The target is a polymer-forming cytoskeletal protein from Bacteroidota.

Target sequence: MFNKQTPDNNQMKVQQTNSSTPNSNAVNIIGQGTSIQGEIVCDGDIRIDGMVKGTVTSKAKIVIGVTGSVDGDIICDNADISGKIFGTVEVDELLFLKSSAYIEGNITTGKFVVETGAKFNGSCRMGVKEIKPGEKRDTQQELRKEAV

Starting antibody Fv, with heavy (HC) and light (LC) chains each numbered sequentially: VH: DVQLQESGPSLVKPSQTLSLTCSVTGDSKLLRSWSWIRKFPGNRLEYMGFVLRNGNAYYNPSLKSRISITRDTSKNQYYLDLNSVTTEDTATYYCANLPRGYWGQGTLVTVSA VL: DIVLTQSPATLSVTPGNSVSLSCRASQSVGRNLHWYQQKSHESPRLLIKYAEILESGIPSRFSGSGSGTDFTLSINSVETEDFGMYFCQQPYNILTTFGGGTKLEIK

Here is the predicted structure of the unmutated complex.
């Protein structure tokens, strides 16, 4: 009698074998034909093939597809741009402009890669090493070297 | 949910260094650039420069020989140093994150002998 | 430097009337122009980004238009809380600049 030494933990609330679906693989997608006015804030990657008027912020990567358009700000770690941005682009690491990309505005990025055919009208500031007490205000010279 | 607060002296003598601190509280993890702007008597605004989260800075060329903008990310604080001040540096000083439109309350600094 | 010229310098209006404020850039900035309001003893308040995008929490009586070099901020049916200074800003260049301001005051 009572071979129930295995507790039926079946109703243990969230207690389960964690075949964790990697949340890091989740991708947010704003499809063509979607229009958003406001702010998008996400932790993961986001692809925009529609239109956004406002700010798009990600802790990870933003991808603007060829049909994608942002009227406002892009803020992220890395960005791949094939569509259009009218505004400010703040990218911590790598901003990559594909051949169909168009940006009009101010770019601040760590690294900046531009394919033939991409268009950019505005200003760009590329990051350099962190400023330390012993490092003078040479940042603008180094940024110019990297931009060339 | 993000708050910026400038702090520092309200009176500085000519030829001294003006030093201000911007303290940031709230959920600022996604904010990546921090600017200093000043407003002169007569309501003229002048952009002074910015510092990025990674420590890189840009300065208005009109101030380049006198200005330093730095940060301490562990304290979430951003600093303005303006050397060799004159009475023409009398202004209200603001720190800001411009992309999100967050501004501090401003601090009036008077440069007077 | 990109110079932003605001006109008029002062604009007197009776509450309930509508007004338009002008900002002209010395060179094209595309749509890269922002509008701020600053009341006495307050910080600048962002109203409009990129010529026409109304910020969250800003009343719909505010609107913006323009591109290139000529920009307009419109206030439909001015309210008493709208009096104060209005500035335009261009974030197009790495050296951000501001206009000289328009003072909106009661007539």
């Amino acid at each position: 009698m009572f071979n129930k030494q295995t507790p039926d933990n079946n109703q243990m609330k969230v207690q389960q074998t964690n075949s964790s679906t990697p949340n890091s693989n989740a991708v947010n997608i704003i499809g063509q034909g979607t229009s958003i006015q406001g702010e998008i804030v996400c932790d993961g990657d986001i692809r925009i093939d529609g239109m956004v008027k406002g700010t798009v912020t990600s802790k990870a990567k933003i991808v603007i597809g060829v049909t994608g358009s942002v009227d406002g700000d892009i803020i992220c770690d890395n960005a791949d741009i094939s569509g259009k941005i009218f505004g400010t682009v703040e990218v911590d690491e790598l901003l990559f402009l594909k051949s169909s990309a168009y940006i009009e505005g101010n770019i601040t990025t760590g690294k900046f890669v531009v394919e033939t055919g991409a268009k950019f009208n505005g200003s760009c500031r590329m990051g350099v090493k962190e400023i330390k007490p012993g490092e003078k205000r040479d940042t603008q010279q180094e940024l110019r070297k990297e931009a060339v | 949910d993000v708050q910026l607060q400038e702090s520092g002296p309200s009176l500085v003598k000519p030829s001294q260094t003006l030093s201000l601190t911007c303290s940031v509280t709230g959920d600022s993890k996604l904010l990546r650039s921090w600017s200093w702007i000043r407003k002169f008597p007569g309501n003229r605004l002048e952009y002074m420069g910015f510092v990025l989260r990674n420590g890189n800075a840009y300065y208005n060329p009109s101030l380049k020989s006198r200005i330093s903008i730095t940060r301490d990310t562990s304290k979430n604080q951003y600093y303005l140093d303006l050397n060799s001040v004159t009475t023409e540096d009398t202004a209200t000083y603001y720190c800001a994150n411009l992309p999100r439109g967050y501004w501090g309350q401003g601090t009036l600094v008077t440069v007077s002998a | 430097d990109i110079v932003l010229t605001q006109s008029p310098a002062t604009l007197s209006v009776t509450p309930g009337n509508s007004v338009s404020l002008s900002c002209r850039a010395s060179q094209s900035v595309g749509r890269n122009l922002h509008w701020y309001q600053q009341k006495s003893h307050e910080s600048p308040r962002l109203l409009i980004k990129y010529a026409e995008i109304l910020e969250s929490g800003i009343p719909s009586r505010f609107s913006g238009s323009g591109s290139g070099t000529d920009f307009t901020l419109s206030i439909n049916s001015v309210e008493t809380e709208d009096f104060g200074m209005y500035f335009c800003q261009q974030p197009y260049n790495i050296l951000t600049t501001f206009g000289g301001g328009t003072k909106l005051e009661i007539k």

All structures and binding effects described here were predicted by computation rather than measured.

## Mutant 1

HC L30Y + LC N32G + LC Y50F scored below the starting design. LC Y50 had rested against target G72, D73 and G87, hydrogen bonding to D73 and the T88 backbone. Phenylalanine lacks the hydroxyl for those bonds, a plausible cost. However, the mutant could not be placed reliably, so no single mutation could be blamed.

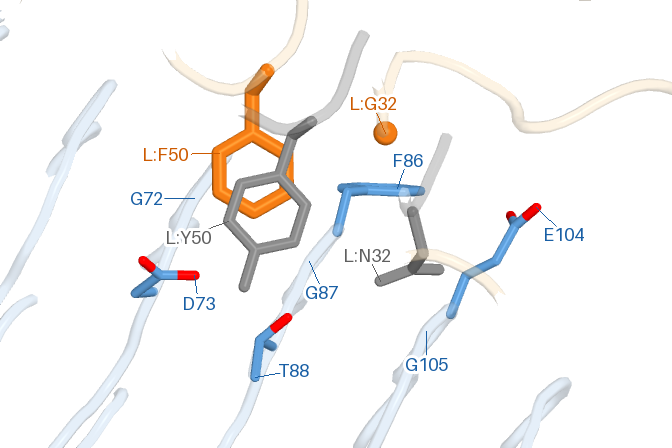
LC Y50F and LC N32G near target D73, G87, T88 and E104, with old side chains in gray, new ones in orange and target residues in blue. Only one of the repeated predictions is pictured each time, with dashes for its possible hydrogen bonds; the text counts only contacts that most of the models share.

## Mutant 2

HC F50L + LC N32R + LC Y50L came out behind the start in the prediction. HC F50 and LC N32 had only grazed the target, whereas LC Y50 again lost its hydroxyl, now along with its ring. That loss may have mattered, but the binding arrangement was too uncertain to tell.

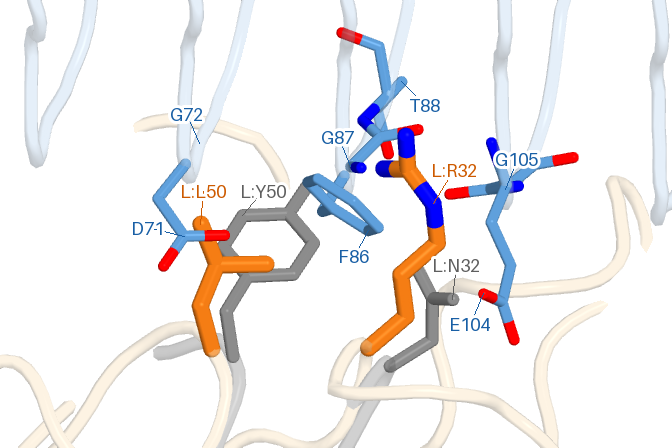
LC Y50L and LC N32R, laid onto the earlier design's pose, near target D71, G72, T88 and E104.

## Mutant 3

LC Y92T scored below the starting design. The CDR-L3 tyrosine had lain over target G105 and G122. Glycines leave the backbone exposed for a flat ring to cover, and threonine was probably too small for this, although its own contacts could not be established.

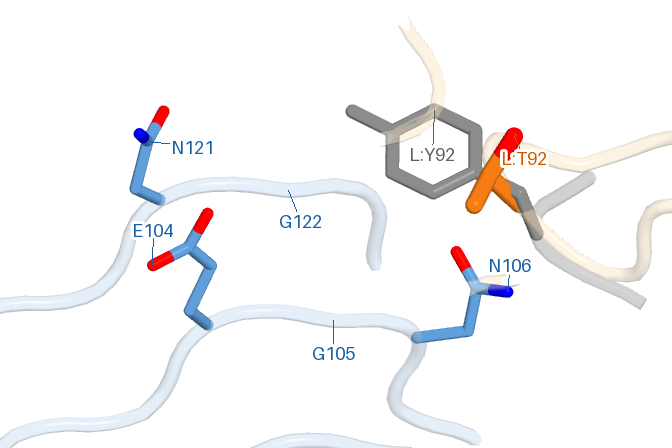
LC Y92T near target E104, G105, N121 and G122.

## Mutant 4

The prediction put HC S33V + HC Y58F + LC P91L behind the start. HC S33 had hydrogen bonded to target E90, which a valine side chain cannot do. HC Y58 had leaned on target R125, and LC P91 had brushed target N106. Without a dependable model of the complex, the cause remained open.

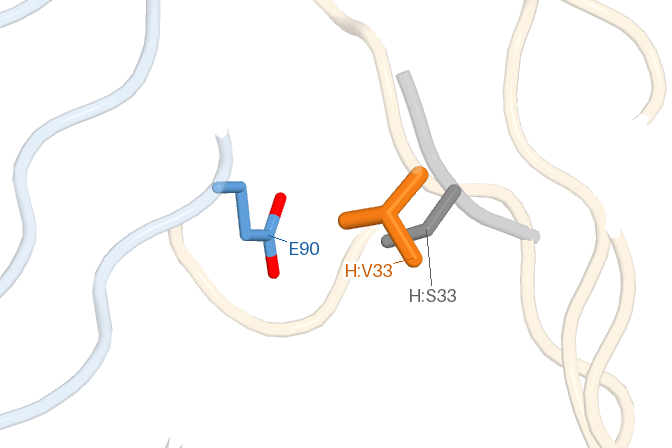
HC S33V beside target E90.

## Mutant 5

HC S33E + HC G55R + HC Y58L scored below the start, which remained the current lead. Glutamate at HC 33 could have been repelled by target E90, and leucine at HC 58 removed the ring that met target R125. Both explanations were tentative, since no trustworthy placement emerged.

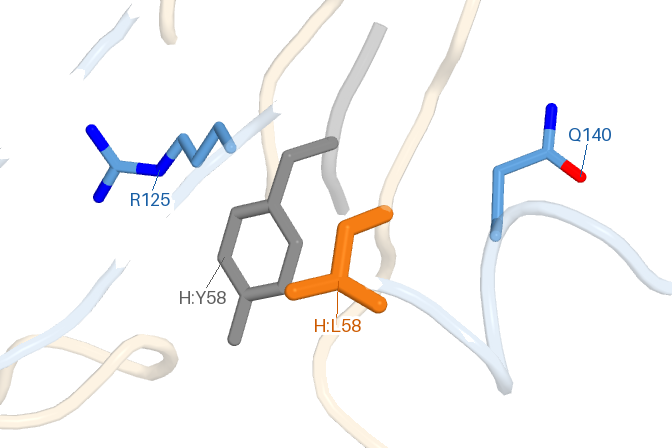
HC Y58L near target R125 and Q140.

## Mutant 6

HC R53K came out ahead in the prediction and became the current lead. The CDR-H2 arginine had formed a salt bridge with target D92, while lysine found no lasting partner. Elsewhere, HC P99 settled against target I75, and HC R32 lost its hydrogen bond to the target C76 backbone. These contacts did not readily explain the gain.

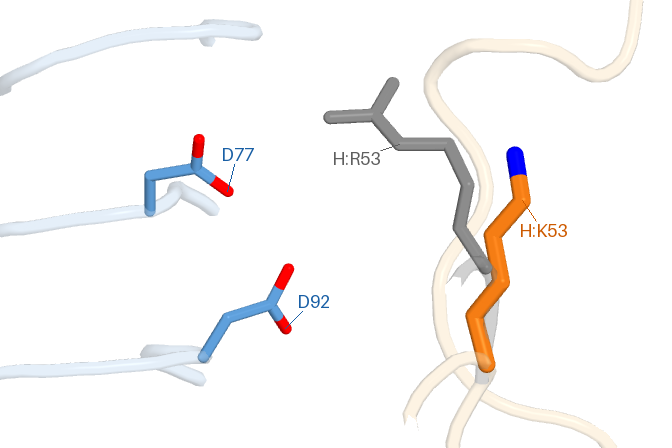
HC R53K near target D77 and D92.

## Mutant 7

HC L52R scored far above the current lead and was carried forward. Leucine had only skimmed target E90 and T108. Arginine packed against T108 and formed a salt bridge with target D92, suggesting that a long, positive side chain suited this acidic patch.

HC R32 also regained its bond to target C76. HC A57 paired backbones with target V128 and contacted E130, while HC N56 lost its packing against V128.

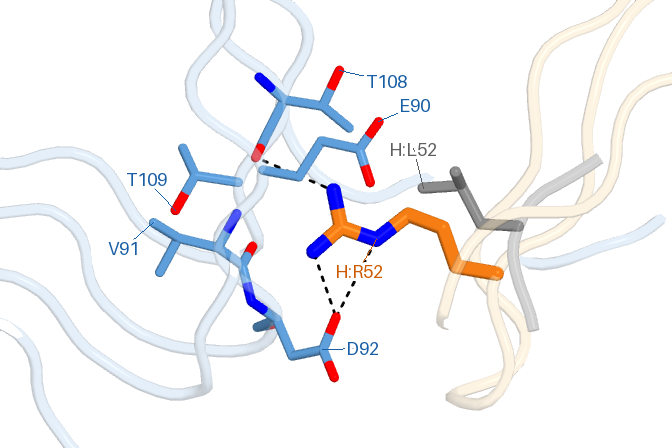
HC L52R near target E90, D92 and T108.

## Mutant 8

HC G55Y + LC R31K + LC Y92G fell behind the current lead in the prediction. The new HC tyrosine bonded to the target D92 backbone and touched G110 and G127 through K129, but the glycine's backbone bond to target E130 disappeared. LC K31 did not keep the arginine's salt bridge to target D71, and LC G92 gave up the packing around target G105 and G122. The binder shifted, and its new contacts apparently failed to offset the losses.

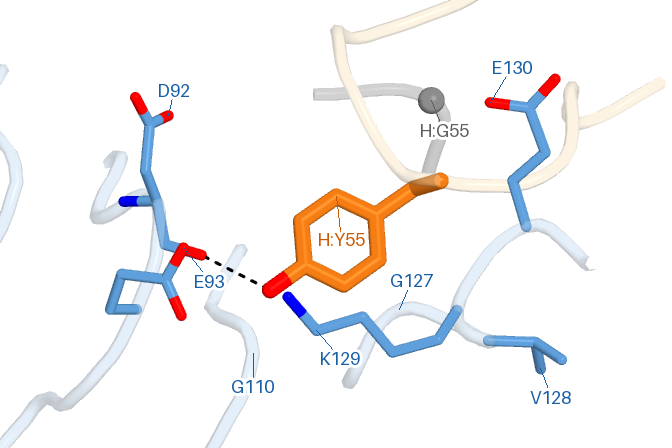
HC G55Y near target D92, G110, V128, K129 and E130.

## Mutant 9

HC L30Y scored above the current lead and replaced it. In CDR-H1, tyrosine preserved leucine's packing against target V41, T57 and K59 and added a hydrogen bond to target D43. That bond likely explained the gain, even though HC R52 stopped packing against target T108. The same mutation had appeared in mutant 1, showing how a combination can hide a useful change.

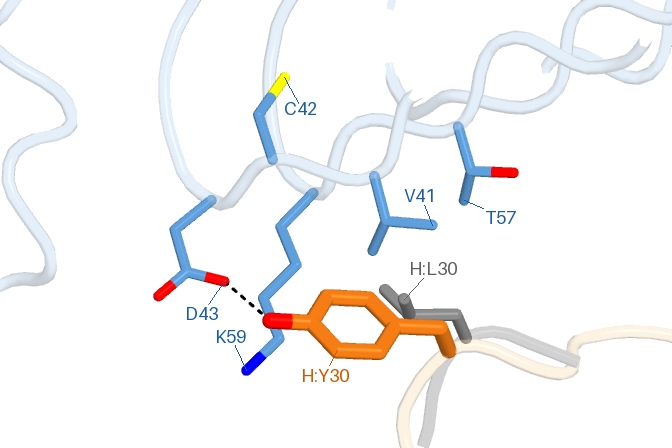
HC L30Y near target V41, D43, T57 and K59.

## Mutant 10

HC F50W + HC V51I + HC R52D came out far behind in the prediction. In the current lead, HC R52 formed salt bridges with target E90 and D92. None of the new residues held a steady contact, the binder moved, and backbone bonds to target C76 and E130 were lost. Putting a negative charge beside the acidic patch was the likeliest cause, though it was not tested alone.

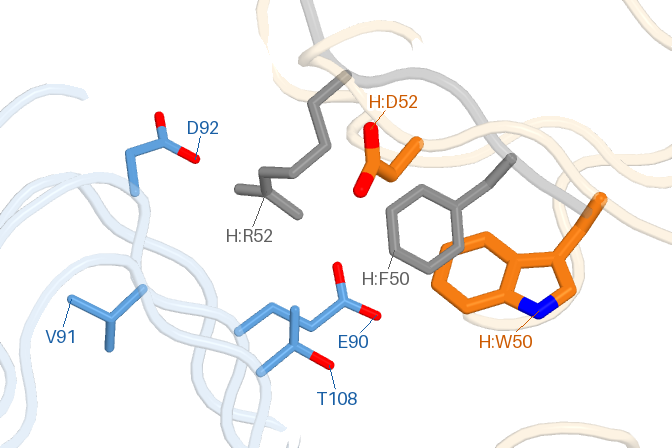
HC R52D and HC F50W near target E90, D92 and T108.

## Mutant 11

HC R32F + LC G30S + LC Y92W scored above the current lead, and all three mutations were kept. HC F32 gave up the arginine's salt bridges to target D77 and D92 and its bonds to the target backbone. The ring lay against target T57, K59, I75 and C76, and an unfavorable approach between HC K29 and target K59 disappeared.

LC S30 hydrogen bonded to target E104, which glycine had scarcely reached. LC W92 retained the contacts with target G105, G122 and S123 and also covered E104 and N121. Nearby, LC N32 gained a bond to the target G87 backbone, while LC I94 lost its bond to target S123. Broader packing may have helped, but the credit belonged to the combination.

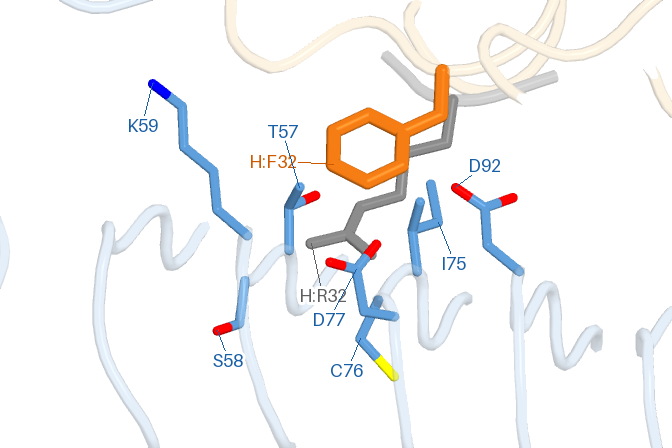
HC R32F near target T57, K59, I75, C76, D77 and D92.

## Mutant 12

LC N93D scored about level with the current lead and was not adopted. Asparagine and aspartate both made only glancing contact with target N106 and S123, which may explain why the added charge mattered little. HC A57 lost its backbone bond to target R125 without evident cost.

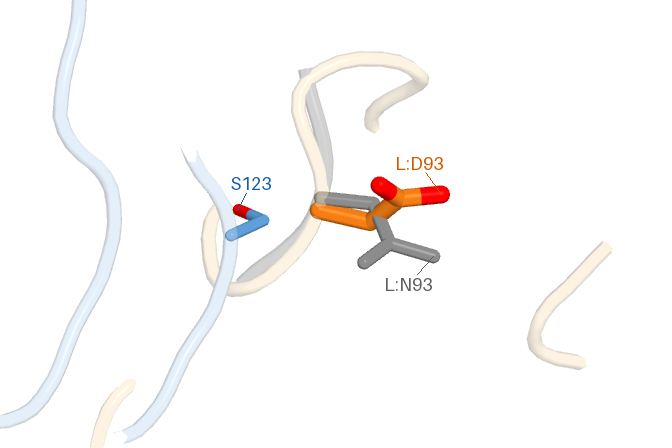
LC N93D beside target S123.

## Mutant 13

With HC Y58F + HC P99L + LC N93D, the design scored far below the current lead. HC F58 still rested on target R125, and LC D93 stayed peripheral. In CDR-H3, leucine extended proline's contact with target I75 to D73, T88 and E90. Meanwhile, HC F32, N56 and A57 lost contacts with target K59, G127 and R125, respectively.

Leucine may have crowded the acidic groups or loosened a loop that proline had stiffened. HC Y58F was never tested alone, however, and could also have contributed.

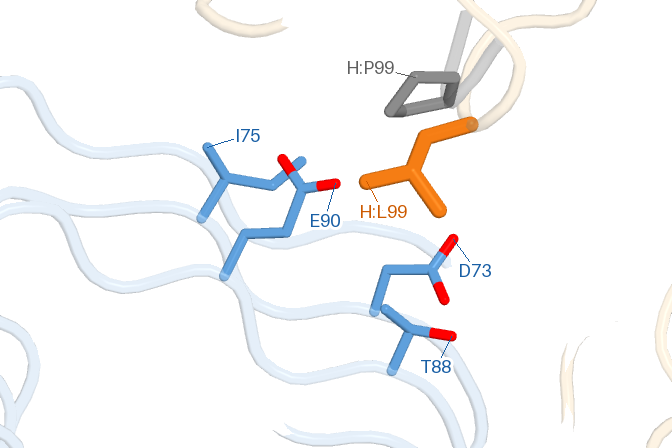
HC P99L near target D73, I75, T88 and E90.

## Mutant 14

LC I94S came out behind the current lead in the prediction. Isoleucine had packed against target R125, whereas serine only brushed it. HC Y59 also lost its hold on target I131, and LC N32 its bond to target G87. Arginine's long hydrocarbon stem can support nonpolar packing, which probably favored the larger side chain.

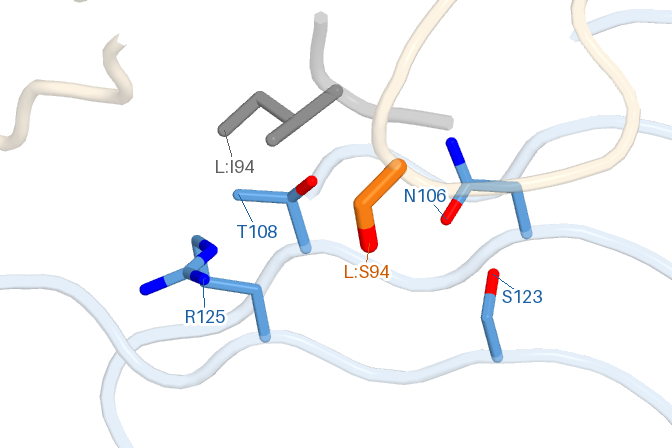
LC I94S near target N106, S123 and R125.

## Mutant 15

HC N56V scored below the current lead. Valine kept the contact with target G127 and added K129, but the binder shifted. HC N54 lost its bond to the target D92 backbone, and HC A57 its bonds to target R125 and V128. The branched side chain may have disturbed the CDR-H2 shape that aligned them.

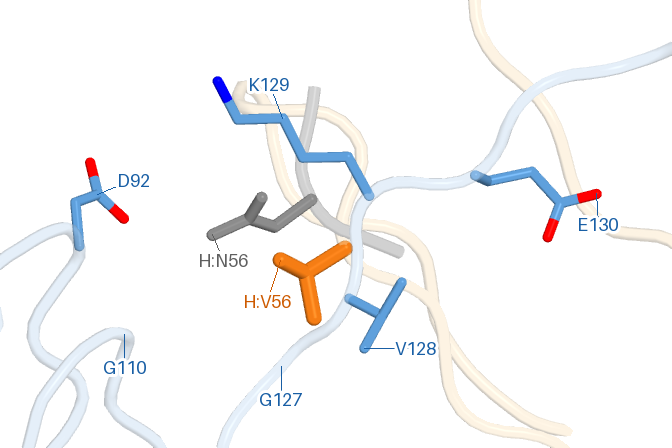
HC N56V near target D92, G127, V128 and K129.

## The best design and what the target wants

Mutant 11 was the best design overall, scoring far above the start with a confidently predicted interface. It carried HC L30Y + HC R32F + HC L52R + HC R53K + LC G30S + LC Y92W.

Final sequence: VH: DVQLQESGPSLVKPSQTLSLTCSVTGDSKYLFSWSWIRKFPGNRLEYMGFVRKNGNAYYNPSLKSRISITRDTSKNQYYLDLNSVTTEDTATYYCANLPRGYWGQGTLVTVSA VL: DIVLTQSPATLSVTPGNSVSLSCRASQSVSRNLHWYQQKSHESPRLLIKYAEILESGIPSRFSGSGSGTDFTLSINSVETEDFGMYFCQQPWNILTTFGGGTKLEIK

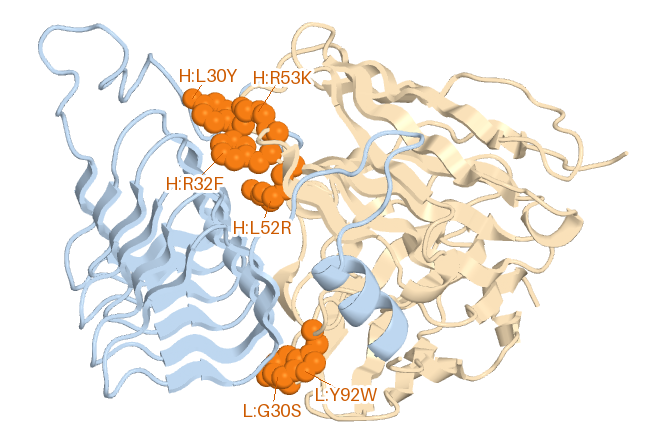
The whole final complex, with the target in pale blue, the binder in pale orange and side chains that differ from the start as orange spheres.

On the heavy chain, the predictions most clearly favored arginine at HC 52, facing target E90 and D92. They also preferred lysine to arginine at HC 53, and tyrosine at HC 30, where it could pack while bonding to target D43. Phenylalanine at HC 32, serine at LC 30 and tryptophan at LC 92 were favored as a group, supplying rings near target I75 and G105 and a hydroxyl for target E104.

The favored designs retained LC Y50 for hydrogen bonds to target D73 and T88, nonpolar LC I94 and aromatic HC Y58 against target R125, and HC P99 beside target I75. Small residues at HC 55 and 57, flanking asparagine, lay close enough to pair backbones with target E130 and V128. Salt bridges from HC R100 to target E39 and from LC K49 to target D73 were present at the start and the end, but were never tested.

The predictions argued against shrinking LC 92 or LC 94 and against valine at HC 56. From combinations only, they also cautioned against acidic residues at HC 33 or HC 52, added bulk at HC 55 or HC 99, and removal of the LC Y50 hydroxyl. Extra local packing tended not to pay when the CDR-H2 backbone bonds were disturbed.